The target was a trehalose 6-phosphate phosphatase from Microbacteriaceae, with this sequence: MVSRLPRGTRGRDDGAPGVARAPGRPQVSALDPGLDTALARLAETEHLLVALDFDGTLAPFVDRPEDARALPEARLAVDRLLEVSHTTVAYVSGRAVDSLQLATDAQQGVLLVGSHGAEYRFDGVDAHPPLDAEDSERVTALARAFAGFPDEHPGAKIERKPAGFAVHTRGLDADAVFRAENDARRIIADVAPDATVRDGKNVLEFSVLSATKGDGIDHLRDYTGATAVLYAGDDVTDEDAFAVLGEGDLPLKSGEGPTMAPYRVSGPEEVARVLDRLATLRAATGR

The starting design was a 92-residue minibinder: SEREEIDRKFLAVLGRMEELLAYLKARVEAGEAEVAEQAAYFADKDVDEGNGEQQEYYKEWNRSKDELRDQRALYGKFFRAYERVIADYLAS

Folding the sequences together gives this model.
């Protein structure tokens, strides 16, 4: 059997990072002067949106996604930003909004963009990007194709979603799970071959929407009326968010690798320092 | 000069986009190789009659195909964005 390759995010961190790096004590101005200047300009904007990826940006990578947690200093900086008027924080992630809310322990008032821009939770209201006529027709066709699925797969449950479906397999044995998921994938391939598919624990989810984190940023900007945006992210899917930022915005790459972002920090610890600095600068503007 | 500043800004953006595109293309090529290897493994197998290890590897193949689709879409999007920046520069 050929060894499989792990499906990874950008970091291959197999254990808890050595957080006891306090002896290396970042001394004073840890930030690049160009970045600090950009932060000062950003802090003067009328309405600031701080939009943040989670995994690899606020939180170190861990083996089990459910164990990921934001650094305490990052959370403290977000708390400070939320105390300033005309300042909004959003978490933007590939995680579904329910998982994102749990993993972030999201503060009251934080806006959530999940599923790479296909799900929104703003002020307790769940929404999704609008469907065009073609996508609506494909969802209708999928609903019809799945109509007999519960009878063919006893115990499996179909959850209708605005842009797709989820096949729930909790309680089925491994053979029944395999058959249900395999048949669901055949239906998807026949009816909506371009649908996005996510394979989770006891669930196979699919959507006709091809949303991006950039779509999420555009929606956040419209919802909040933000006049400038900081976006921080570490993954290639965050490049979509960087791509919709313009003059006066601040794209921030966390970690190594090619990026279109002009500003970079080495990882979540430095992201936290940027957020703390921004909170200080924003508070000083008298908001 | 104003023209030299315009050139500098465009070339910096294009340079970063070129590095990103090379990386994204390498990811697509690696994903294509992985999916092809998995496809070859299953070419002479009936997964409906496969054992638990074959079923698990089949699920991994499906996840690899899902990832490759996402990688291809991302590469295509940034390639088109790169072409637009080139066109804007040439028109400037």

The site had two main patches. On one, target residues V236, E239, P258 and M260 met the binder's first helix and the later part of its second. On the other, a target helix bearing F178, E181, N182 and R185, with V197 and D199 on a nearby strand, met the binder's loop and the earlier part of its second helix. Nothing here was measured: the structures were predictions, and every judgement about binding was drawn from them. Each variant was compared with the parent sequence, the best design up to that point.

Binder Y23, in the first helix, lay against target V236 and P258. With Y23->D, computed binding stayed about level. The aspartate kept P258 and lost V236, while the binder's loop gained contacts with target D175 and R179 that may have offset the loss.

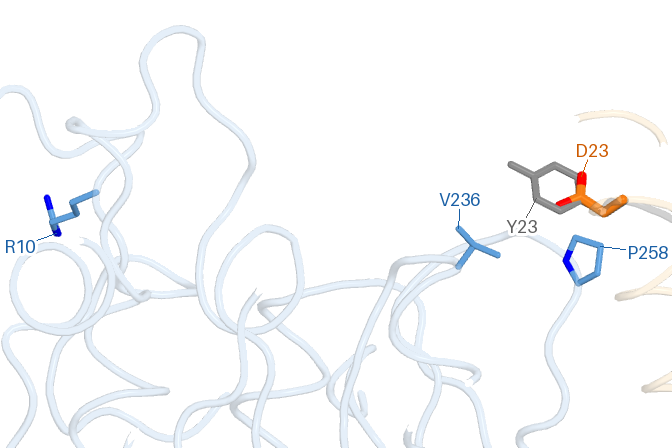
Y23->D with the old side chain in gray, the new one in orange, and target R10, V236 and P258 in blue. Only one of the repeated predictions is pictured each time, with dashes for its possible hydrogen bonds; a bond that most other predictions lack is treated as absent in the text.

R27->V changed a first-helix arginine that only grazed target R10 and V236. The predicted effect was neutral. Valine found no lasting partner, and binder Y23 and L24 came away from target V236, suggesting that this edge tolerated some loosening.

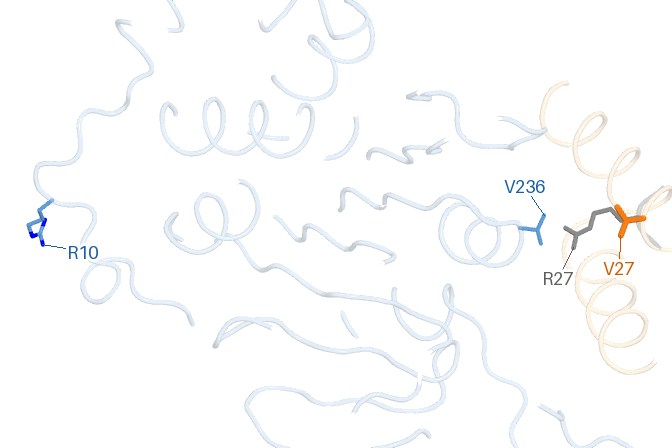
R27->V near target R10 and V236.

In the second helix, R69->I replaced a residue that brushed target P193, D194 and A195. The variant was about as likely to bind as the parent sequence, by the model. Isoleucine only skimmed P193 and D194, so one marginal contact had apparently replaced another.

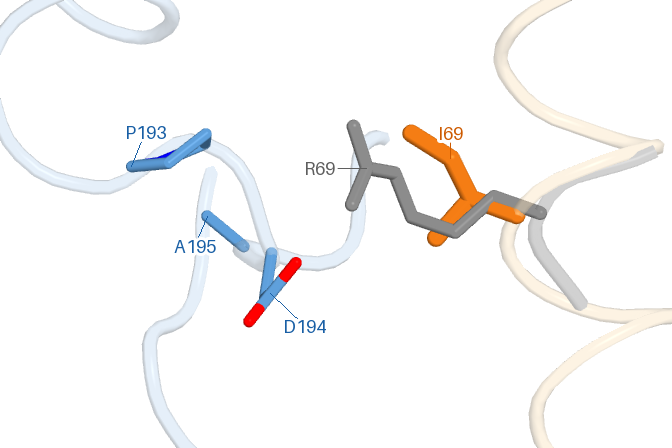
R69->I beside target P193, D194 and A195.

Binder Y41, in the first helix, had no stable contact with the target. Y41->R left computed binding much as it was. The arginine found no partner either, and a new salt bridge from binder D70 to target R198 brought no evident benefit.

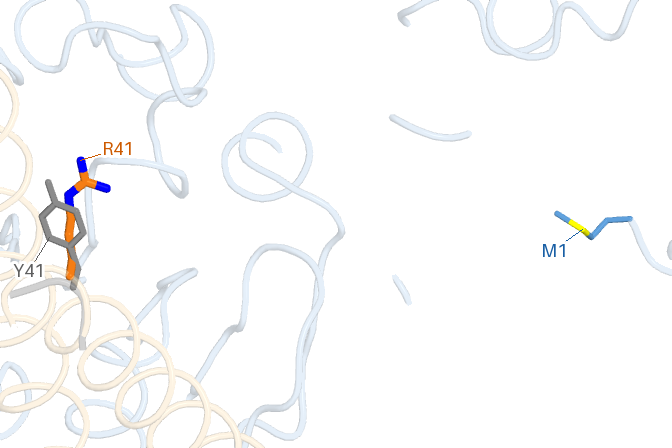
Y41->R with target M1.

Y23->L returned to the tyrosine resting on target V236 and P258. The predicted effect was strongly negative. The binder could no longer be placed reliably, so no contacts were available to explain the drop. Since aspartate had been tolerated, loss of the aromatic ring alone was an unlikely cause.

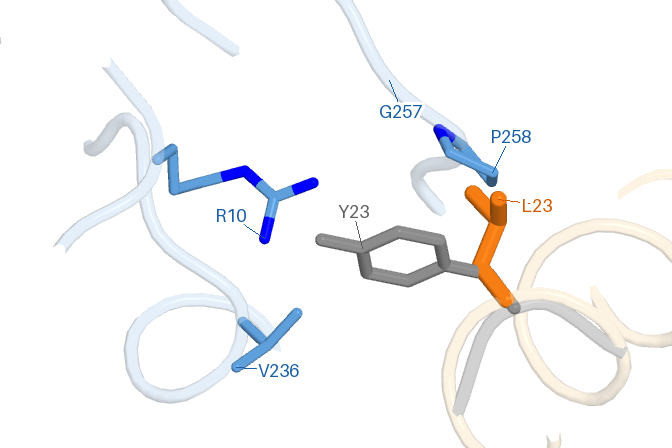
Y23->L laid onto the earlier design's pose, with target R10, V236, G257 and P258.

Binder R63, in the second helix, formed a salt bridge with target D199. After R63->S, the modelled interface was neither better nor worse. Serine made no steady contact, which suggested that the bridge added little, as often happens when water competes for both charges.

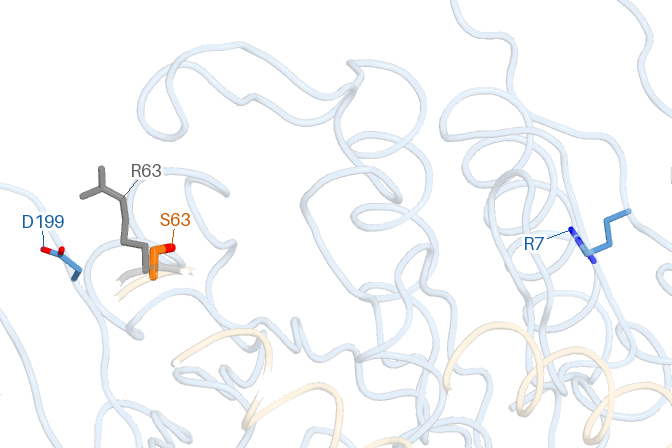
R63->S with target R7 and D199.

E67->I altered a second-helix glutamate that had no persistent target partner. Computed binding went down sharply. Isoleucine had no partner either, and the one new contact, between binder L20 and target M260, did not explain the result. A beta-branched side chain may have suited the helix less well, or the negative charge may have mattered at a distance.

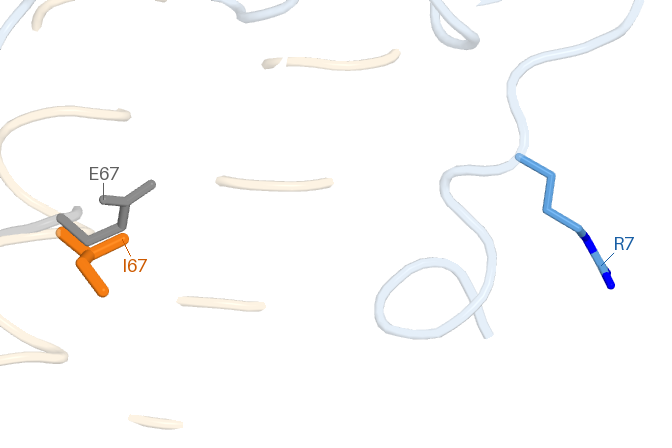
E67->I near target R7.

R63->L put a hydrophobic side chain in place of the arginine paired with target D199. This made little difference to computed binding. Leucine rested against D199, and binder Y58 gained a hydrogen bond to target N182. As with serine, the charge seemed dispensable. The starting design remained the parent sequence.

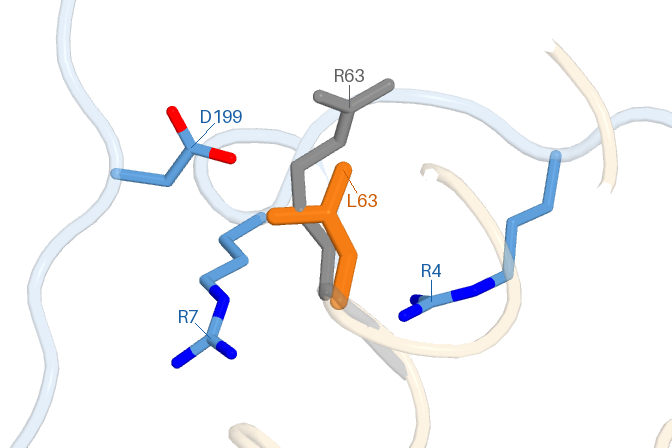
R63->L with target R4, R7 and D199.

V13->Q altered a first-helix valine that made no regular contact with the target. The modelled interface improved, and the variant became the parent sequence. Glutamine made no such contact either, but binder E49 now formed a salt bridge with target R179 and lay against the like-charged D175. The benefit was presumably indirect, perhaps because glutamine suits a helix better than valine. Similar loop contacts had appeared with Y23->D without a net gain.

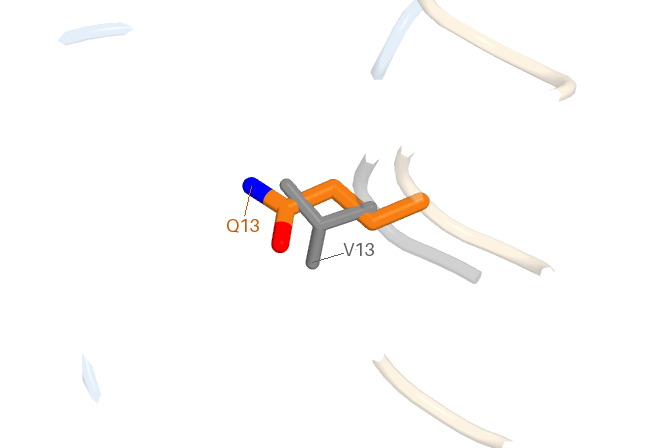
V13->Q, with no target residue close enough to be drawn.

Binder F78, in the second helix, pressed against target E239, D240 and M260. The predicted effect of F78->I was positive, and the mutation joined Q13 in the parent sequence. Isoleucine kept E239 and M260 but gave up D240, and binder R69 lost a hydrogen bond to the backbone of target P193. The smaller aliphatic side chain may have fitted more comfortably beside the methionine.

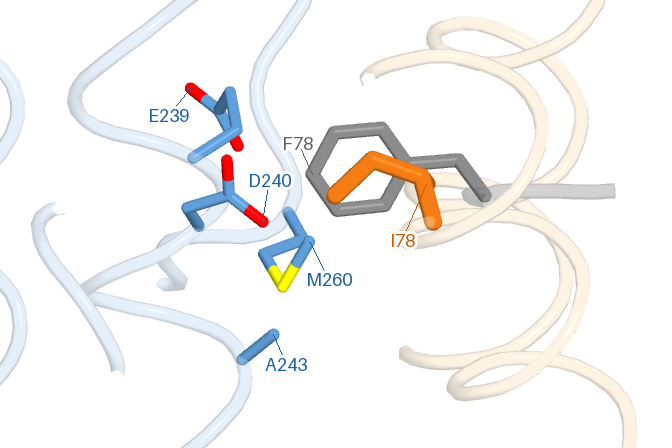
F78->I among target E239, D240, A243 and M260.

The neighbouring binder residue, K77, leaned on target T212. With K77->F, computed binding held roughly steady. The ring lay against target D240 instead, where it could offer no complementary charge, and the binder's loop lost its salt bridge to target R179 and hydrogen bond to D175.

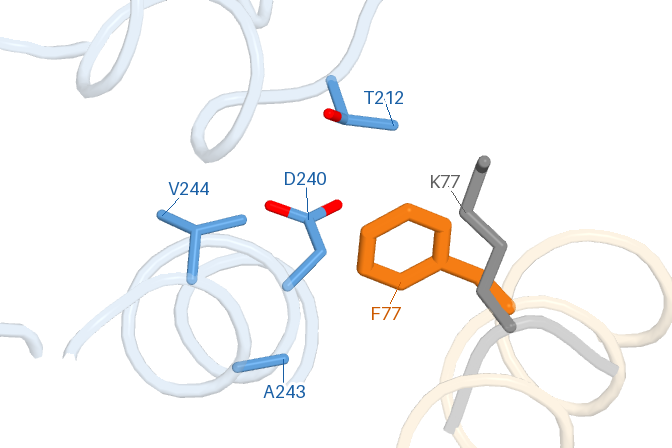
K77->F with target T212, D240, A243 and V244.

N62->Q lengthened a second-helix amide that sat against target R185. By the model, the variant was no more or less likely to bind. Glutamine made the same contact, so the extra methylene apparently reached nothing useful.

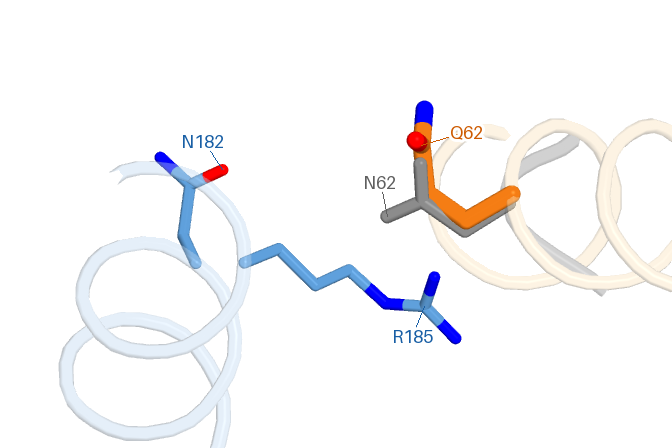
N62->Q beside target N182 and R185.

In the binder's loop, E49->Y replaced the glutamate that paired with target R179 while lying close to target D175. The predicted effect was negligible. Tyrosine engaged neither, and the backbone of binder G50 lost its hydrogen bond to D175. Relief of the repulsion between the two acids may have balanced the lost attractions.

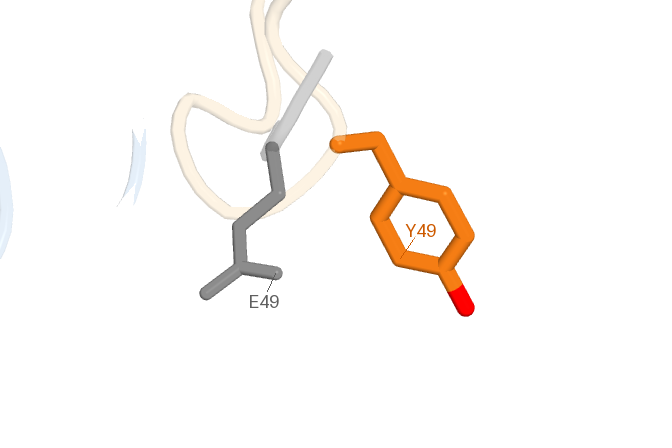
E49->Y with the old binder laid onto the new pose and no target residue near enough to be drawn.

Binder E19, in the first helix, touched target P258. E19->I left the modelled interface about as good as before. Isoleucine touched the same proline, suggesting that the carbon portion of glutamate already supplied enough nonpolar surface.

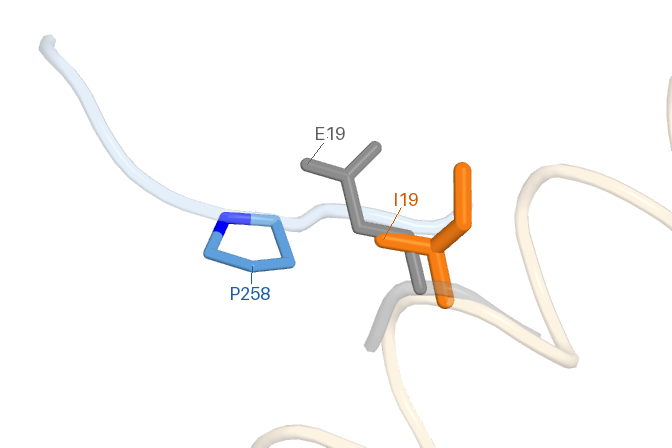
E19->I against target P258.

Early in the second helix, binder Q55 hydrogen-bonded to target D175 and rested on F178. Computed binding hardly moved with Q55->W. Tryptophan spread over target A174, V177 and F178 but lacked the hydrogen bond, probably an even trade of polar contact for nonpolar surface.

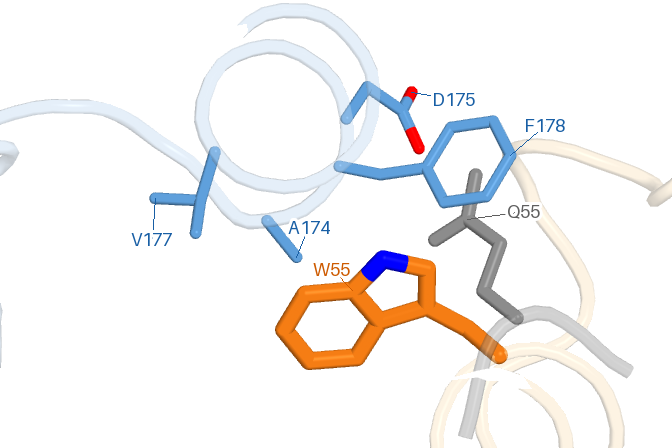
Q55->W with target A174, D175, V177 and F178.

R69->Y replaced an arginine that, in this parent sequence, sat near the positive charge of target R198. The predicted effect was neutral. Tyrosine lay on target D194 and hydrogen-bonded to its backbone, while binder G50 and Q55 lost their hydrogen bonds to target D175. The local gain and distant losses may have cancelled.

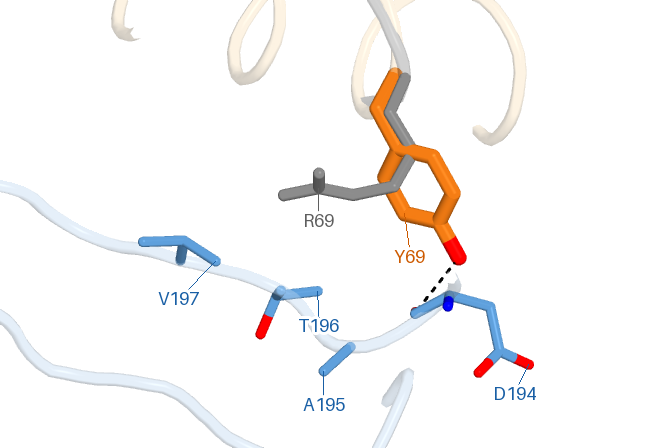
R69->Y alongside target D194, A195, T196 and V197.

K77->R exchanged the lysine resting on target T212 for another basic residue. Computed binding went up, and the mutation was kept. Arginine retained T212 and added a salt bridge to target D240. Its longer reach and broad guanidinium group probably allowed a pairing that lysine had not made and phenylalanine could not.

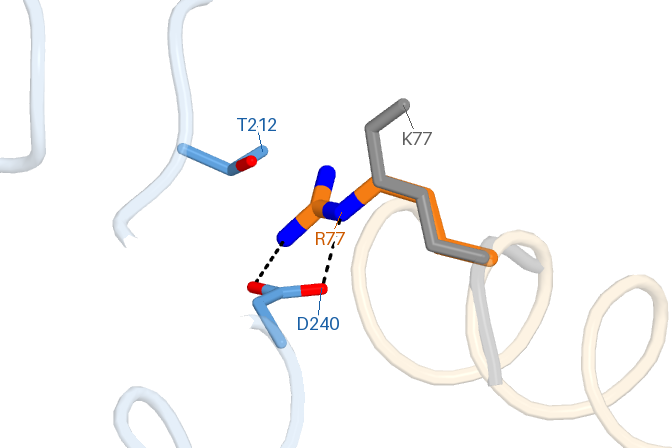
K77->R with target T212 and D240.

The best design carried V13->Q, F78->I and K77->R, and by the model it was far more likely to bind than the starting design. Its interface was predicted with confidence, and its sequence was: SEREEIDRKFLAQLGRMEELLAYLKARVEAGEAEVAEQAAYFADKDVDEGNGEQQEYYKEWNRSKDELRDQRALYGRIFRAYERVIADYLAS

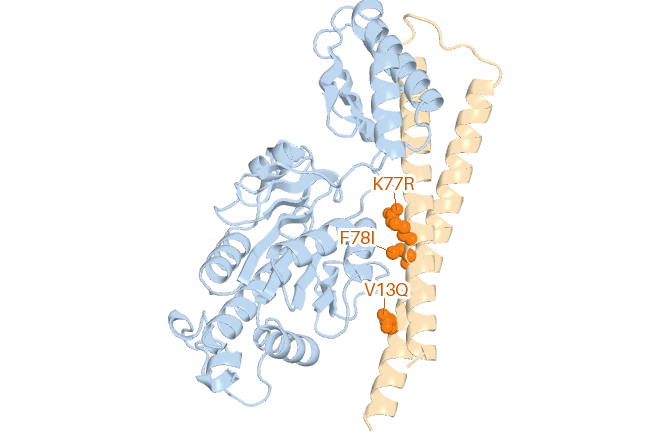
The whole final complex, with the target in pale blue, the binder in pale orange, and the side chains changed by V13->Q, K77->R and F78->I as orange spheres.

The predictions favored a binder that covered both patches. On the first, binder M17, L20, Y23, L24, L74 and I78 laid largely nonpolar surface over target V236, E239, P258 and M260, while binder R16 hydrogen-bonded to the M260 backbone. Isoleucine was preferred to phenylalanine at binder position 78, and arginine, paired with target D240, did best at 77. On the second patch, binder V47, Q55 and Y58 gathered around target F178, and binder K59 and D66 formed salt bridges with target E181 and R185. Many of these positions were never varied, so their preferences could only be inferred from the modelled contacts.

Binder positions 19, 27, 41, 49, 55, 62, 63 and 69 accepted the replacements tried, and extra hydrophobic surface there brought no predicted gain. Away from direct contact, the predictions favored polar, helix-friendly side chains, glutamine at 13 and glutamate at 67. The choices to avoid, by the model, were beta-branched hydrophobic residues at those two positions and leucine at 23.